# Tuning an antibody Fv against a Pseudoalteromonas excisionase

The target was the excisionase from Pseudoalteromonas: MTNASPSVFLEWIPQAVYIQNYLEKKETIDERIKKHHWIKGIHYNVPKGSKTRWINIMEVNKWAAGQVIQAYQVAS

The starting antibody Fv, numbered sequentially along each chain, was: VH: QVQLQESGAGLVKPSETLSLTCGVAGGSISDYWWSWIRQPPGKGLEWIGEIDDEGTTNYNPSLKSRVTISVDTSKSQFSLKLSSVTAADTAVYYCARQLEVLGEAGALEYWGQGTLVTVSS VL: DIQMTQSPSILSASVGDRVTITCRASQSIYGYLAWYQQKPGKAPTLVIYDAKKLQSGVPSRFSGTESGTEFTLTISSLQPDDFATYYCQQYLTDSLTFGQGTKLEIK

Folding the sequences together gives this model.
């Protein structure tokens, strides 16, 4: 319940890897972010000191499954 | 209206160090990536490197052994040093701010007017 | 490094023409591409970013396309102000690279 494994962290991948491996388009991702369907810190992040958008595969899979299990409060 | 201004010596002797400063006015230096770009007379554009407001740098691999980029947030300035220059380093040098779109940076949105640096014996 | 190859190197055209400039990346860059316009003696200015998006203040006669590793800049009805040199640039990686430029000149 409270001890999510640090190994879940391995499911953050660079956006270019996500696009290539999941047959997605940057334009589609941009629209999801612009329309707040994907949330910074949950579905994606741009770490300080980096120019790369990283994708959280676990959260994206939950989102893609169509399961609105719970609207998380803003983490930031 | 962000404005960028290059300054520094326009004539540098071979084997010496080229040194330029870019002053940033009309906007914050924080939370942005900043670039140096050069253009030899009559030739194309070459990216030299970039820096963020925390001092993280990325350099063009072909130049990185000679390039140092630094930032002074208190003066809203960033600088370029290029060591061991030759005639091949004669170029117009530009500074630029990178466009931020949905958290990503990369495209060069605002450019300085450019300053010619001539390397001549 | 990702190489950007522009064609043609020089393009001659008349006011009112539709012109297309091509840029090809040596590998997939997933839409991380910009186009710049540069007039003699002036700094470049951003025209298109993210392959297809117009920068603020750029006329709607400018457009960009992406197909695989091939990108185009199109001017639908060339104006006198559009004669310039155009550069593409990739920003997928942390080593940004430009195409060699295309000079668009009056016929």
């Amino acid at each position: 319940m409270t001890n999510a494994s640090p190994s879940v962290f391995l499911e953050w991948i660079p956006q270019a890897v996500y696009i290539q491996n999941y047959l997605e388009k940057k334009e589609t991702i941009d629209e999801r972010i612009k329309k707040h369907h994907w949330i910074k810190g949950i579905h994606y992040n741009v770490p300080k000191g980096s120019k790369t958008r990283w994708i959280n595969i676990m959260e994206v899979n939950k989102w893609a499954a169509g399961q609105v299990i719970q609207a998380y409060q803003v983490a930031s | 209206q962000v404005q960028l201004q290059e300054s520094g010596a326009g004539l540098v002797k071979p084997s010496e160090t080229l040194s330029l400063t870019c002053g940033v006015a009309g906007g914050s230096i924080s939370d942005y990536w900043w670039s140096w770009i050069r253009q030899p007379p009559g030739k194309g554009l070459e990216w030299i490197g970039e820096i963020d407001d925390e001092g993280t740098t990325n350099y063009n691999p072909s130049l990185k052994s000679r390039v140092t980029i630094s930032v002074d947030t208190s003066k809203s300035q960033f600088s370029l040093k290029l060591s061991s220059v030759t005639a091949a380093d004669t170029a117009v040098y530009y500074c630029a701010r990178q466009l931020e779109v949905l958290g990503e940076a990369g495209a060069l949105e605002y450019w300085g007017q450019g300053t010619l640096v001539t390397v001549s014996s | 490094d990702i190489q950007m190859t522009q064609s043609p190197s020089i393009l001659s055209a008349s006011v009112g023409d539709r012109v297309t400039i091509t840029c090809r990346a040596s590998q997939s860059i997933y839409g991380y591409l910009a186009w710049y316009q540069q007039k003699p003696g002036k700094a470049p200015t951003l025209v298109i970013y993210d392959a297809k998006k117009l920068q603020s203040g750029v006329p709607s006669r400018f457009s960009g396309t992406e197909s695989g590793t091939e990108f185009t800049l199109t001017i639908s009805s060339l104006q006198p102000d559009d004669f310039a040199t155009y550069y593409c640039q990739q920003y997928l990686t942390d080593s940004l690279t430009f195409g060699q430029g295309t000079k668009l000149e009056i016929k």

All structures and binding changes described here were predicted by computer, and none was measured in the lab.

## Heavy-chain residues along the target's G49 loop

For binding to the target, heavy-chain D52Q was predicted to be beneficial compared with the starting design. In CDR-H2, the original aspartate only grazed target G49, whereas glutamine made a hydrogen bond to that residue's backbone. Glutamine is one carbon longer and can donate a hydrogen bond, which probably suited the exposed backbone of this loop.

Nearby, heavy-chain W33 gained packing against target S50, while heavy-chain Q98 lost a hydrogen bond to target K51. This mutant became the reference, the design on which further mutations were built and judged.

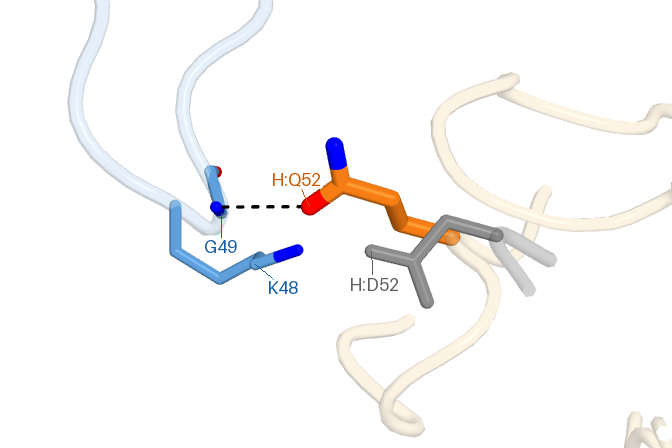
Heavy-chain D52Q beside target K48 and G49, with the old side chain in gray, the new one in orange and the target's residues in blue. Here and below, any dashes link polar atoms that lie close in one sampled model; only those that persist from model to model count as bonds in the text.

As a result of heavy-chain W33Q, a great deal of predicted affinity was lost. The CDR-H1 tryptophan had lain across target G49, S50 and K51, and glutamine offered only a hydrogen bond to K51. Heavy-chain D31 also lost its salt bridge to target K48, and heavy-chain Q52 and T56 let go of G49. New contacts elsewhere did not compensate, which suggested that the broad ring helped seat the loop against its neighbors. W33 stayed.

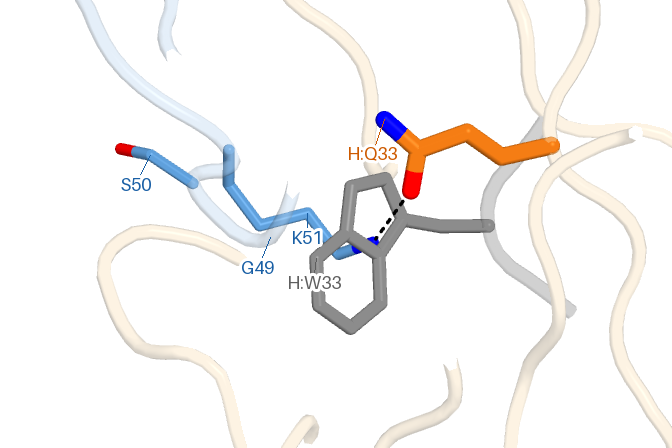
Heavy-chain W33Q with target G49, S50 and K51.

## The tip of CDR-H3

For heavy-chain G103D, the computed binding verdict was neutral. Glycine had made only glancing contact with target V46 and K51. Aspartate reached target K40 and Y44, packing against both and forming a salt bridge with the lysine and a hydrogen bond with the tyrosine. Heavy-chain Q98 also regained its bond to K51. The contacts did not explain why these additions brought no benefit, and the mutation was not carried forward.

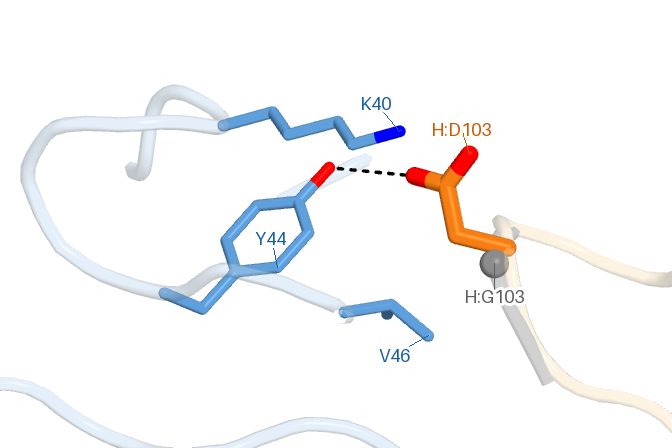
Heavy-chain G103D with target K40, Y44 and V46.

With heavy-chain L102N, the antibody was expected to bind less strongly than the reference. Leucine had rested against target D30 and K34, both in a helix, while its backbone hydrogen-bonded to target R53. Asparagine kept the backbone bond but gave up the packing. A polar amide was probably a poor substitute for a hydrocarbon side chain that could lie along the carbon-rich parts of those charged residues.

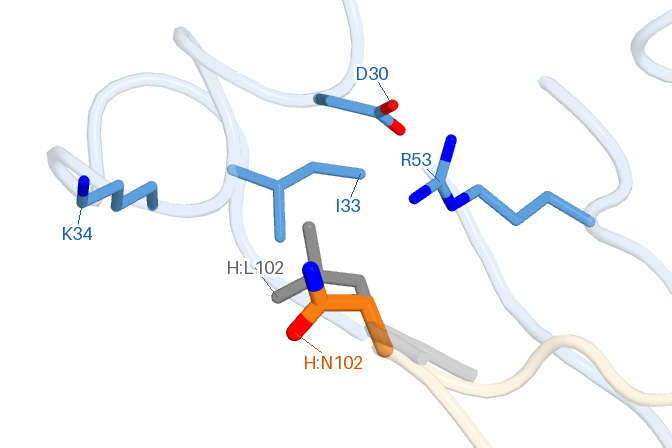
Heavy-chain L102N with target D30, I33, K34 and R53.

Predicted affinity for the heavy-chain L102P mutant went down sharply. Again the backbone bond to target R53 survived and the packing against D30 and K34 disappeared. This time heavy-chain E104 also lost its hold on target T52. Proline restricts the backbone, so it may have distorted the loop as well as removing leucine's contacts. The reference kept L102.

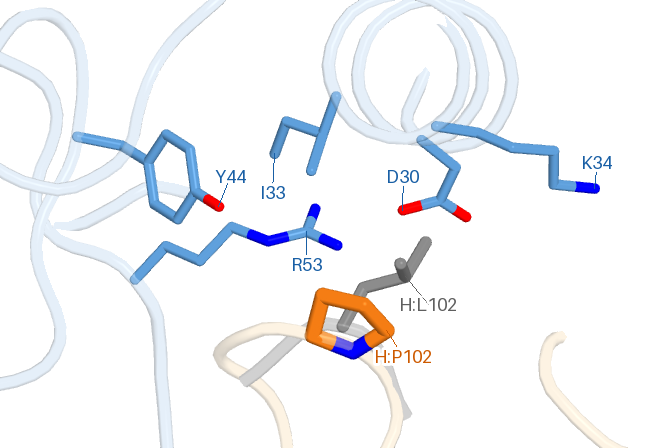
Heavy-chain L102P with target D30, I33, K34, Y44 and R53.

## CDR-L1 near target K26

Light-chain Y32R was very harmful to modelled binding. Tyrosine had hydrogen-bonded to target Q15 and leaned against target K26. Arginine did neither, and it placed a positive charge close to that lysine. The salt bridge between light-chain K52 and target E27 vanished too, as did the packing of heavy-chain L102 against target K34. Repulsion and the missing ring probably both contributed, and the tyrosine was retained.

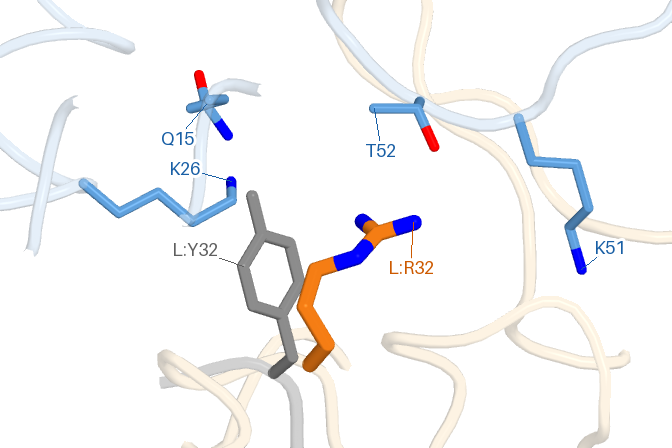
Light-chain Y32R with target Q15, K26, K51 and T52.

## Heavy-chain positions facing the target's basic residues

With heavy-chain E54G, predicted affinity was essentially neither gained nor lost. This CDR-H2 glutamate had packed against target K48, which glycine hardly reached. Meanwhile, the backbone of heavy-chain D53 formed a hydrogen bond to K48, and heavy-chain A105 settled against target K51. Either these contacts made up the difference or the glutamate had contributed little. The reference was unchanged.

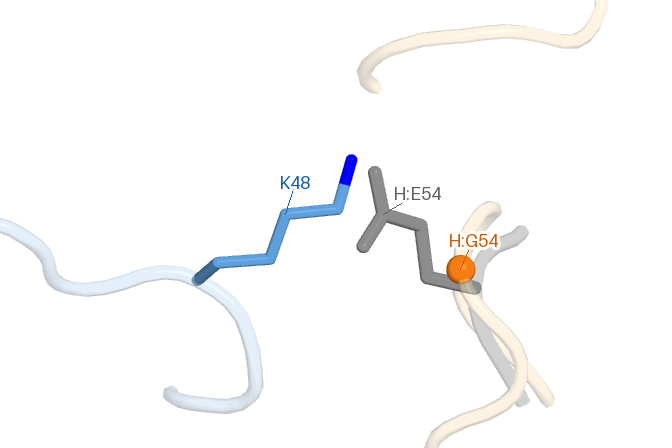
Heavy-chain E54G with target K48.

Looking at heavy-chain E104Q, the predicted verdict on binding was unfavorable. This CDR-H3 glutamate had formed salt bridges with target K26 and R53, hydrogen-bonded to Q15 and T52, and packed against T52 and R53. Glutamine, nearly identical in shape, kept the packing and hydrogen-bonded to T52 and R53, but lost the salt bridges and the bond to Q15. The negative charge therefore seemed worth having, even with the acidic target D30 close by.

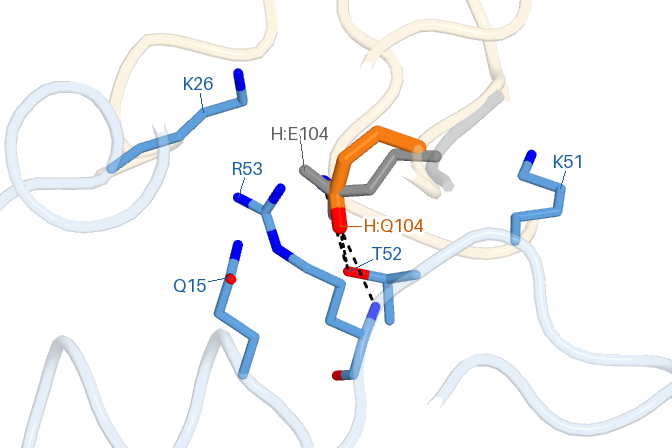
Heavy-chain E104Q with target Q15, K26, K51, T52 and R53.

Carrying heavy-chain E104W, the antibody was predicted to bind far less strongly. Tryptophan pressed against target Q15 and T52 but reproduced none of the glutamate's hydrogen bonds or salt bridges. As in the glutamine mutant, heavy-chain L102 also came away from target K34. Together, the two mutants suggested that removing the charge was costly and that replacing the remaining polar bonds with bulk cost more. E104 stayed.

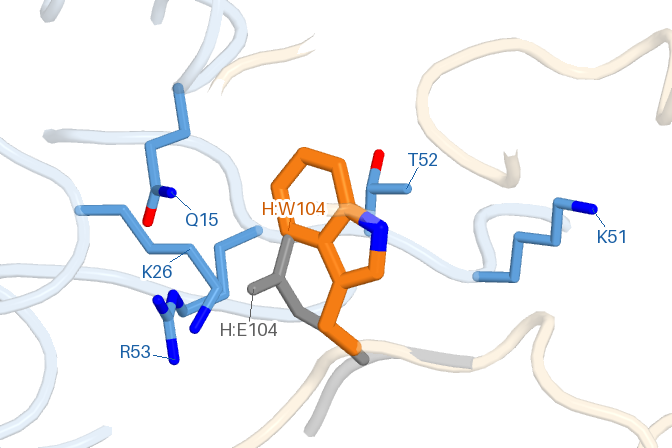
Heavy-chain E104W with target Q15, K26, K51, T52 and R53.

## Around target K51 and K48

Predicted affinity for the heavy-chain Q98E mutant stayed about the same. In the reference, this CDR-H3 glutamine only brushed target K51, and glutamate turned that into a salt bridge. However, K51 was already paired with heavy-chain E50. Another acid may have added too little to repay the cost of taking its charge out of water. The mutation was not kept.

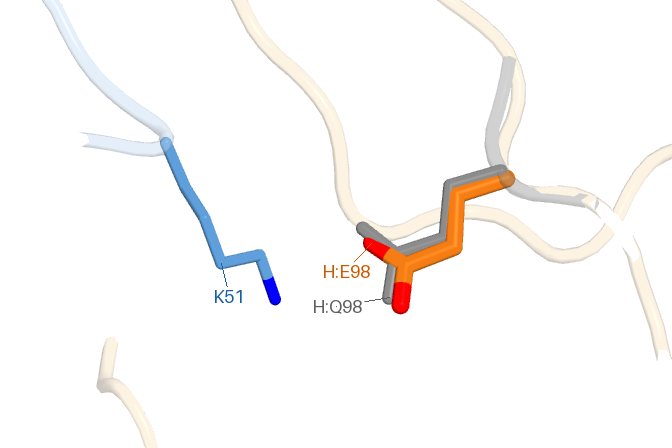
Heavy-chain Q98E with target K51.

For binding to the target, heavy-chain A105E was predicted to be severely harmful. The CDR-H3 alanine had shared a backbone-to-backbone hydrogen bond with target K51. The mutant could not be placed reliably on the target, so its contacts were unknown. A long, charged side chain may not have fitted where the backbones ran so close, but that remained a guess. The alanine was retained.

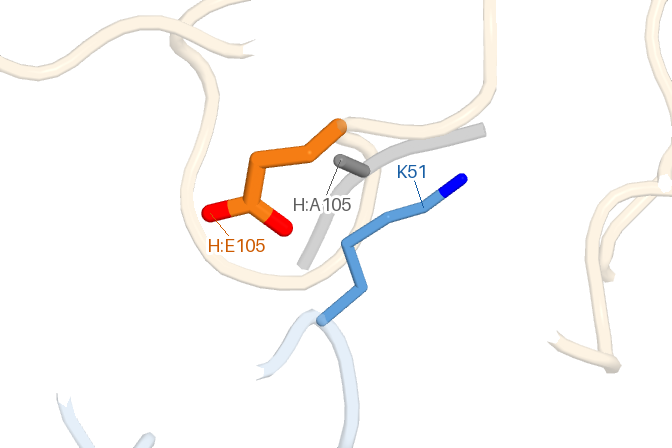
Heavy-chain A105E with target K51.

As a result of heavy-chain E50Q, computed affinity toward the target fell. The CDR-H2 glutamate had both packed against target K51 and formed a salt bridge with it, and glutamine preserved only the packing. Heavy-chain E104 also lost its salt bridge to target K26. Although K51 picked up contacts with heavy-chain A105 and the backbone of light-chain T93, these neutral partners apparently could not replace the charge pairing. E50 stayed.

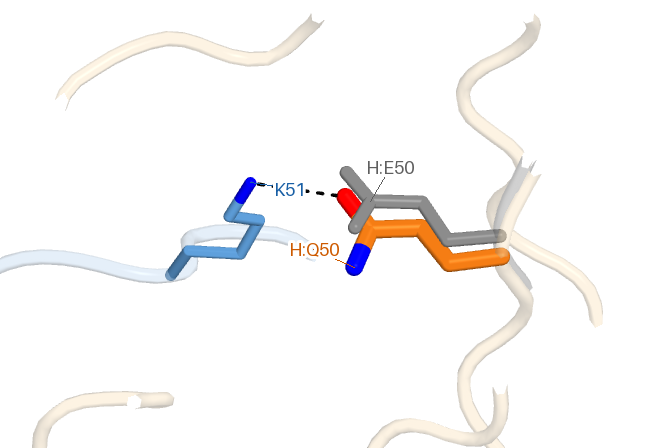
Heavy-chain E50Q with target K51.

For heavy-chain E54D, the modelled binding verdict was neutral. The shorter aspartate packed against target K48 as glutamate had, and light-chain Y30 gained a contact with target A16. Like the glycine mutant, this pointed to a tolerant position where side-chain length mattered little. The reference kept its glutamate.

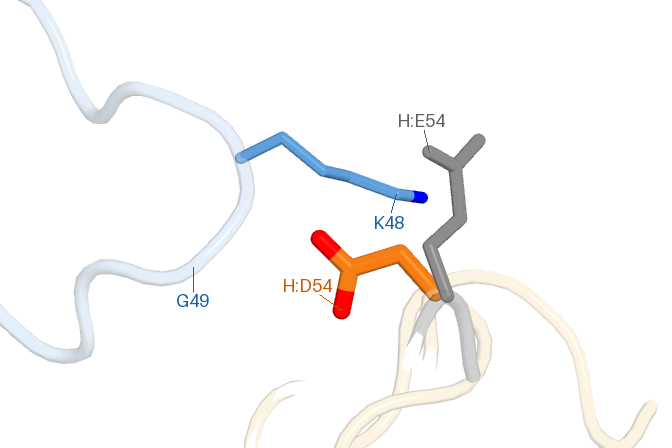
Heavy-chain E54D with target K48 and G49.

## CDR-L1 along the target's A16 helix

With light-chain Y30Q, the antibody was expected to bind more strongly. In the reference, the tyrosine had packed only against target I19. Glutamine kept that contact, added packing against target A16 and hydrogen-bonded to the A16 backbone. Its slimmer, more flexible side chain probably followed the helix surface more closely than the ring could. This mutant, which also carried heavy-chain D52Q, became the new reference.

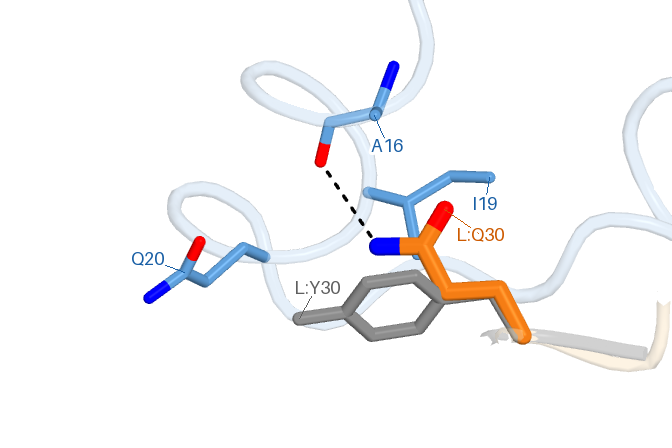
Light-chain Y30Q with target A16, I19 and Q20.

## CDR-H1 and the target's G49 loop

Predicted affinity for the heavy-chain W33H mutant dropped far below that of the new reference. Histidine still packed against target K51 but did not cover G49 and S50 as tryptophan had. Target K48 also lost its salt bridges with heavy-chain D31 and D53, along with its packing against heavy-chain E54. A smaller aromatic ring was apparently not enough to hold this loop in place, and the mutation was dropped.

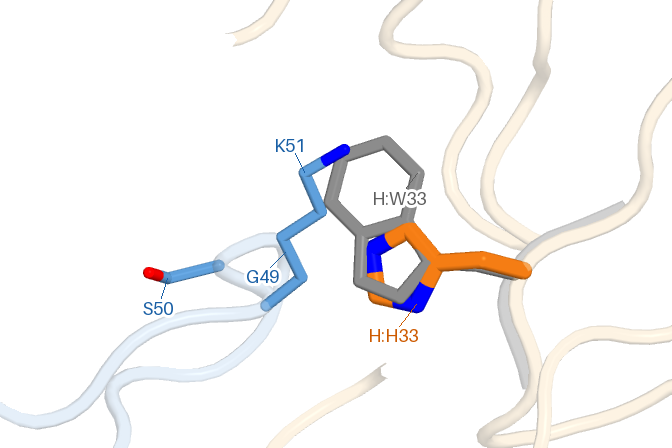
Heavy-chain W33H with target G49, S50 and K51.

Heavy-chain W33Q, now made in the reference containing light-chain Q30, was again very harmful to predicted binding. It removed the ring that had spanned target G49, S50 and K51, and this time no trustworthy model of the complex emerged to show what glutamine did instead. The result agreed with the earlier mutants at this position, and W33 was kept.

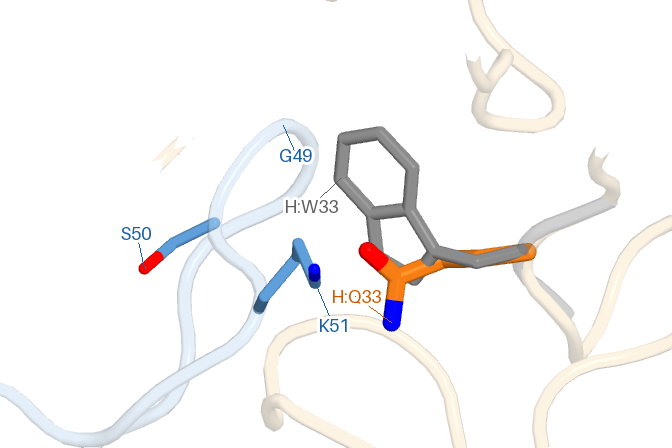
Heavy-chain W33Q laid onto the reference's pose, with target G49, S50 and K51.

## The resulting antibody

The best design was heavy-chain D52Q/light-chain Y30Q. Its predicted binding was far better than that of the starting antibody, although confidence in the modelled interface was only moderate.

Its sequence was: VH: QVQLQESGAGLVKPSETLSLTCGVAGGSISDYWWSWIRQPPGKGLEWIGEIQDEGTTNYNPSLKSRVTISVDTSKSQFSLKLSSVTAADTAVYYCARQLEVLGEAGALEYWGQGTLVTVSS VL: DIQMTQSPSILSASVGDRVTITCRASQSIQGYLAWYQQKPGKAPTLVIYDAKKLQSGVPSRFSGTESGTEFTLTISSLQPDDFATYYCQQYLTDSLTFGQGTKLEIK

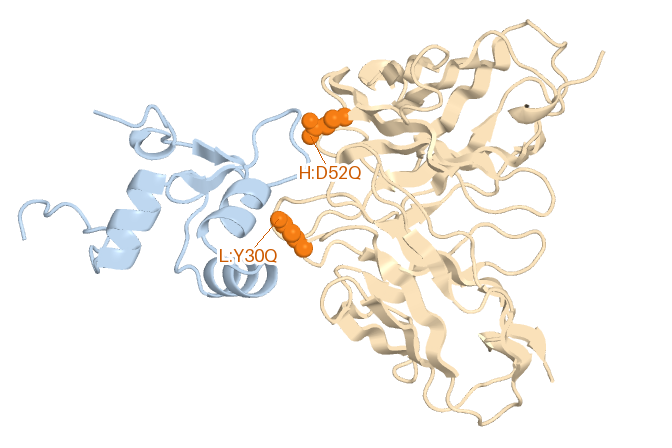
The whole complex, with the target in pale blue, the antibody in pale orange and the side chains changed by heavy-chain D52Q/light-chain Y30Q as orange spheres.

## What this target wants from a binder

The predictions favored a close fit around the target loop from K48 to R53. On the heavy chain, that meant tryptophan at 33 to span G49 through K51, an acid at 50 to pair with K51, and an acid at 104 beside R53 and K26. They also favored hydrophobic leucine at heavy-chain 102 against target D30 and K34, and small alanine over glutamate at heavy-chain 105. On the light chain, tyrosine at 32 suited target Q15 and K26.

Both predicted gains came from glutamines that reached the target's backbone, with heavy-chain Q52 bonding to G49 and light-chain Q30 to A16. Extra salt bridges from heavy-chain 98 or 103 brought no evident benefit, and heavy-chain 54 accepted either glycine or aspartate.

The predictions argued against shrinking heavy-chain W33, neutralizing heavy-chain E50 or E104, and placing a positive charge at light-chain 32 next to target K26. Within CDR-H3, they also disfavored asparagine or proline at 102, a bulky aromatic at 104 and a long acidic side chain at 105.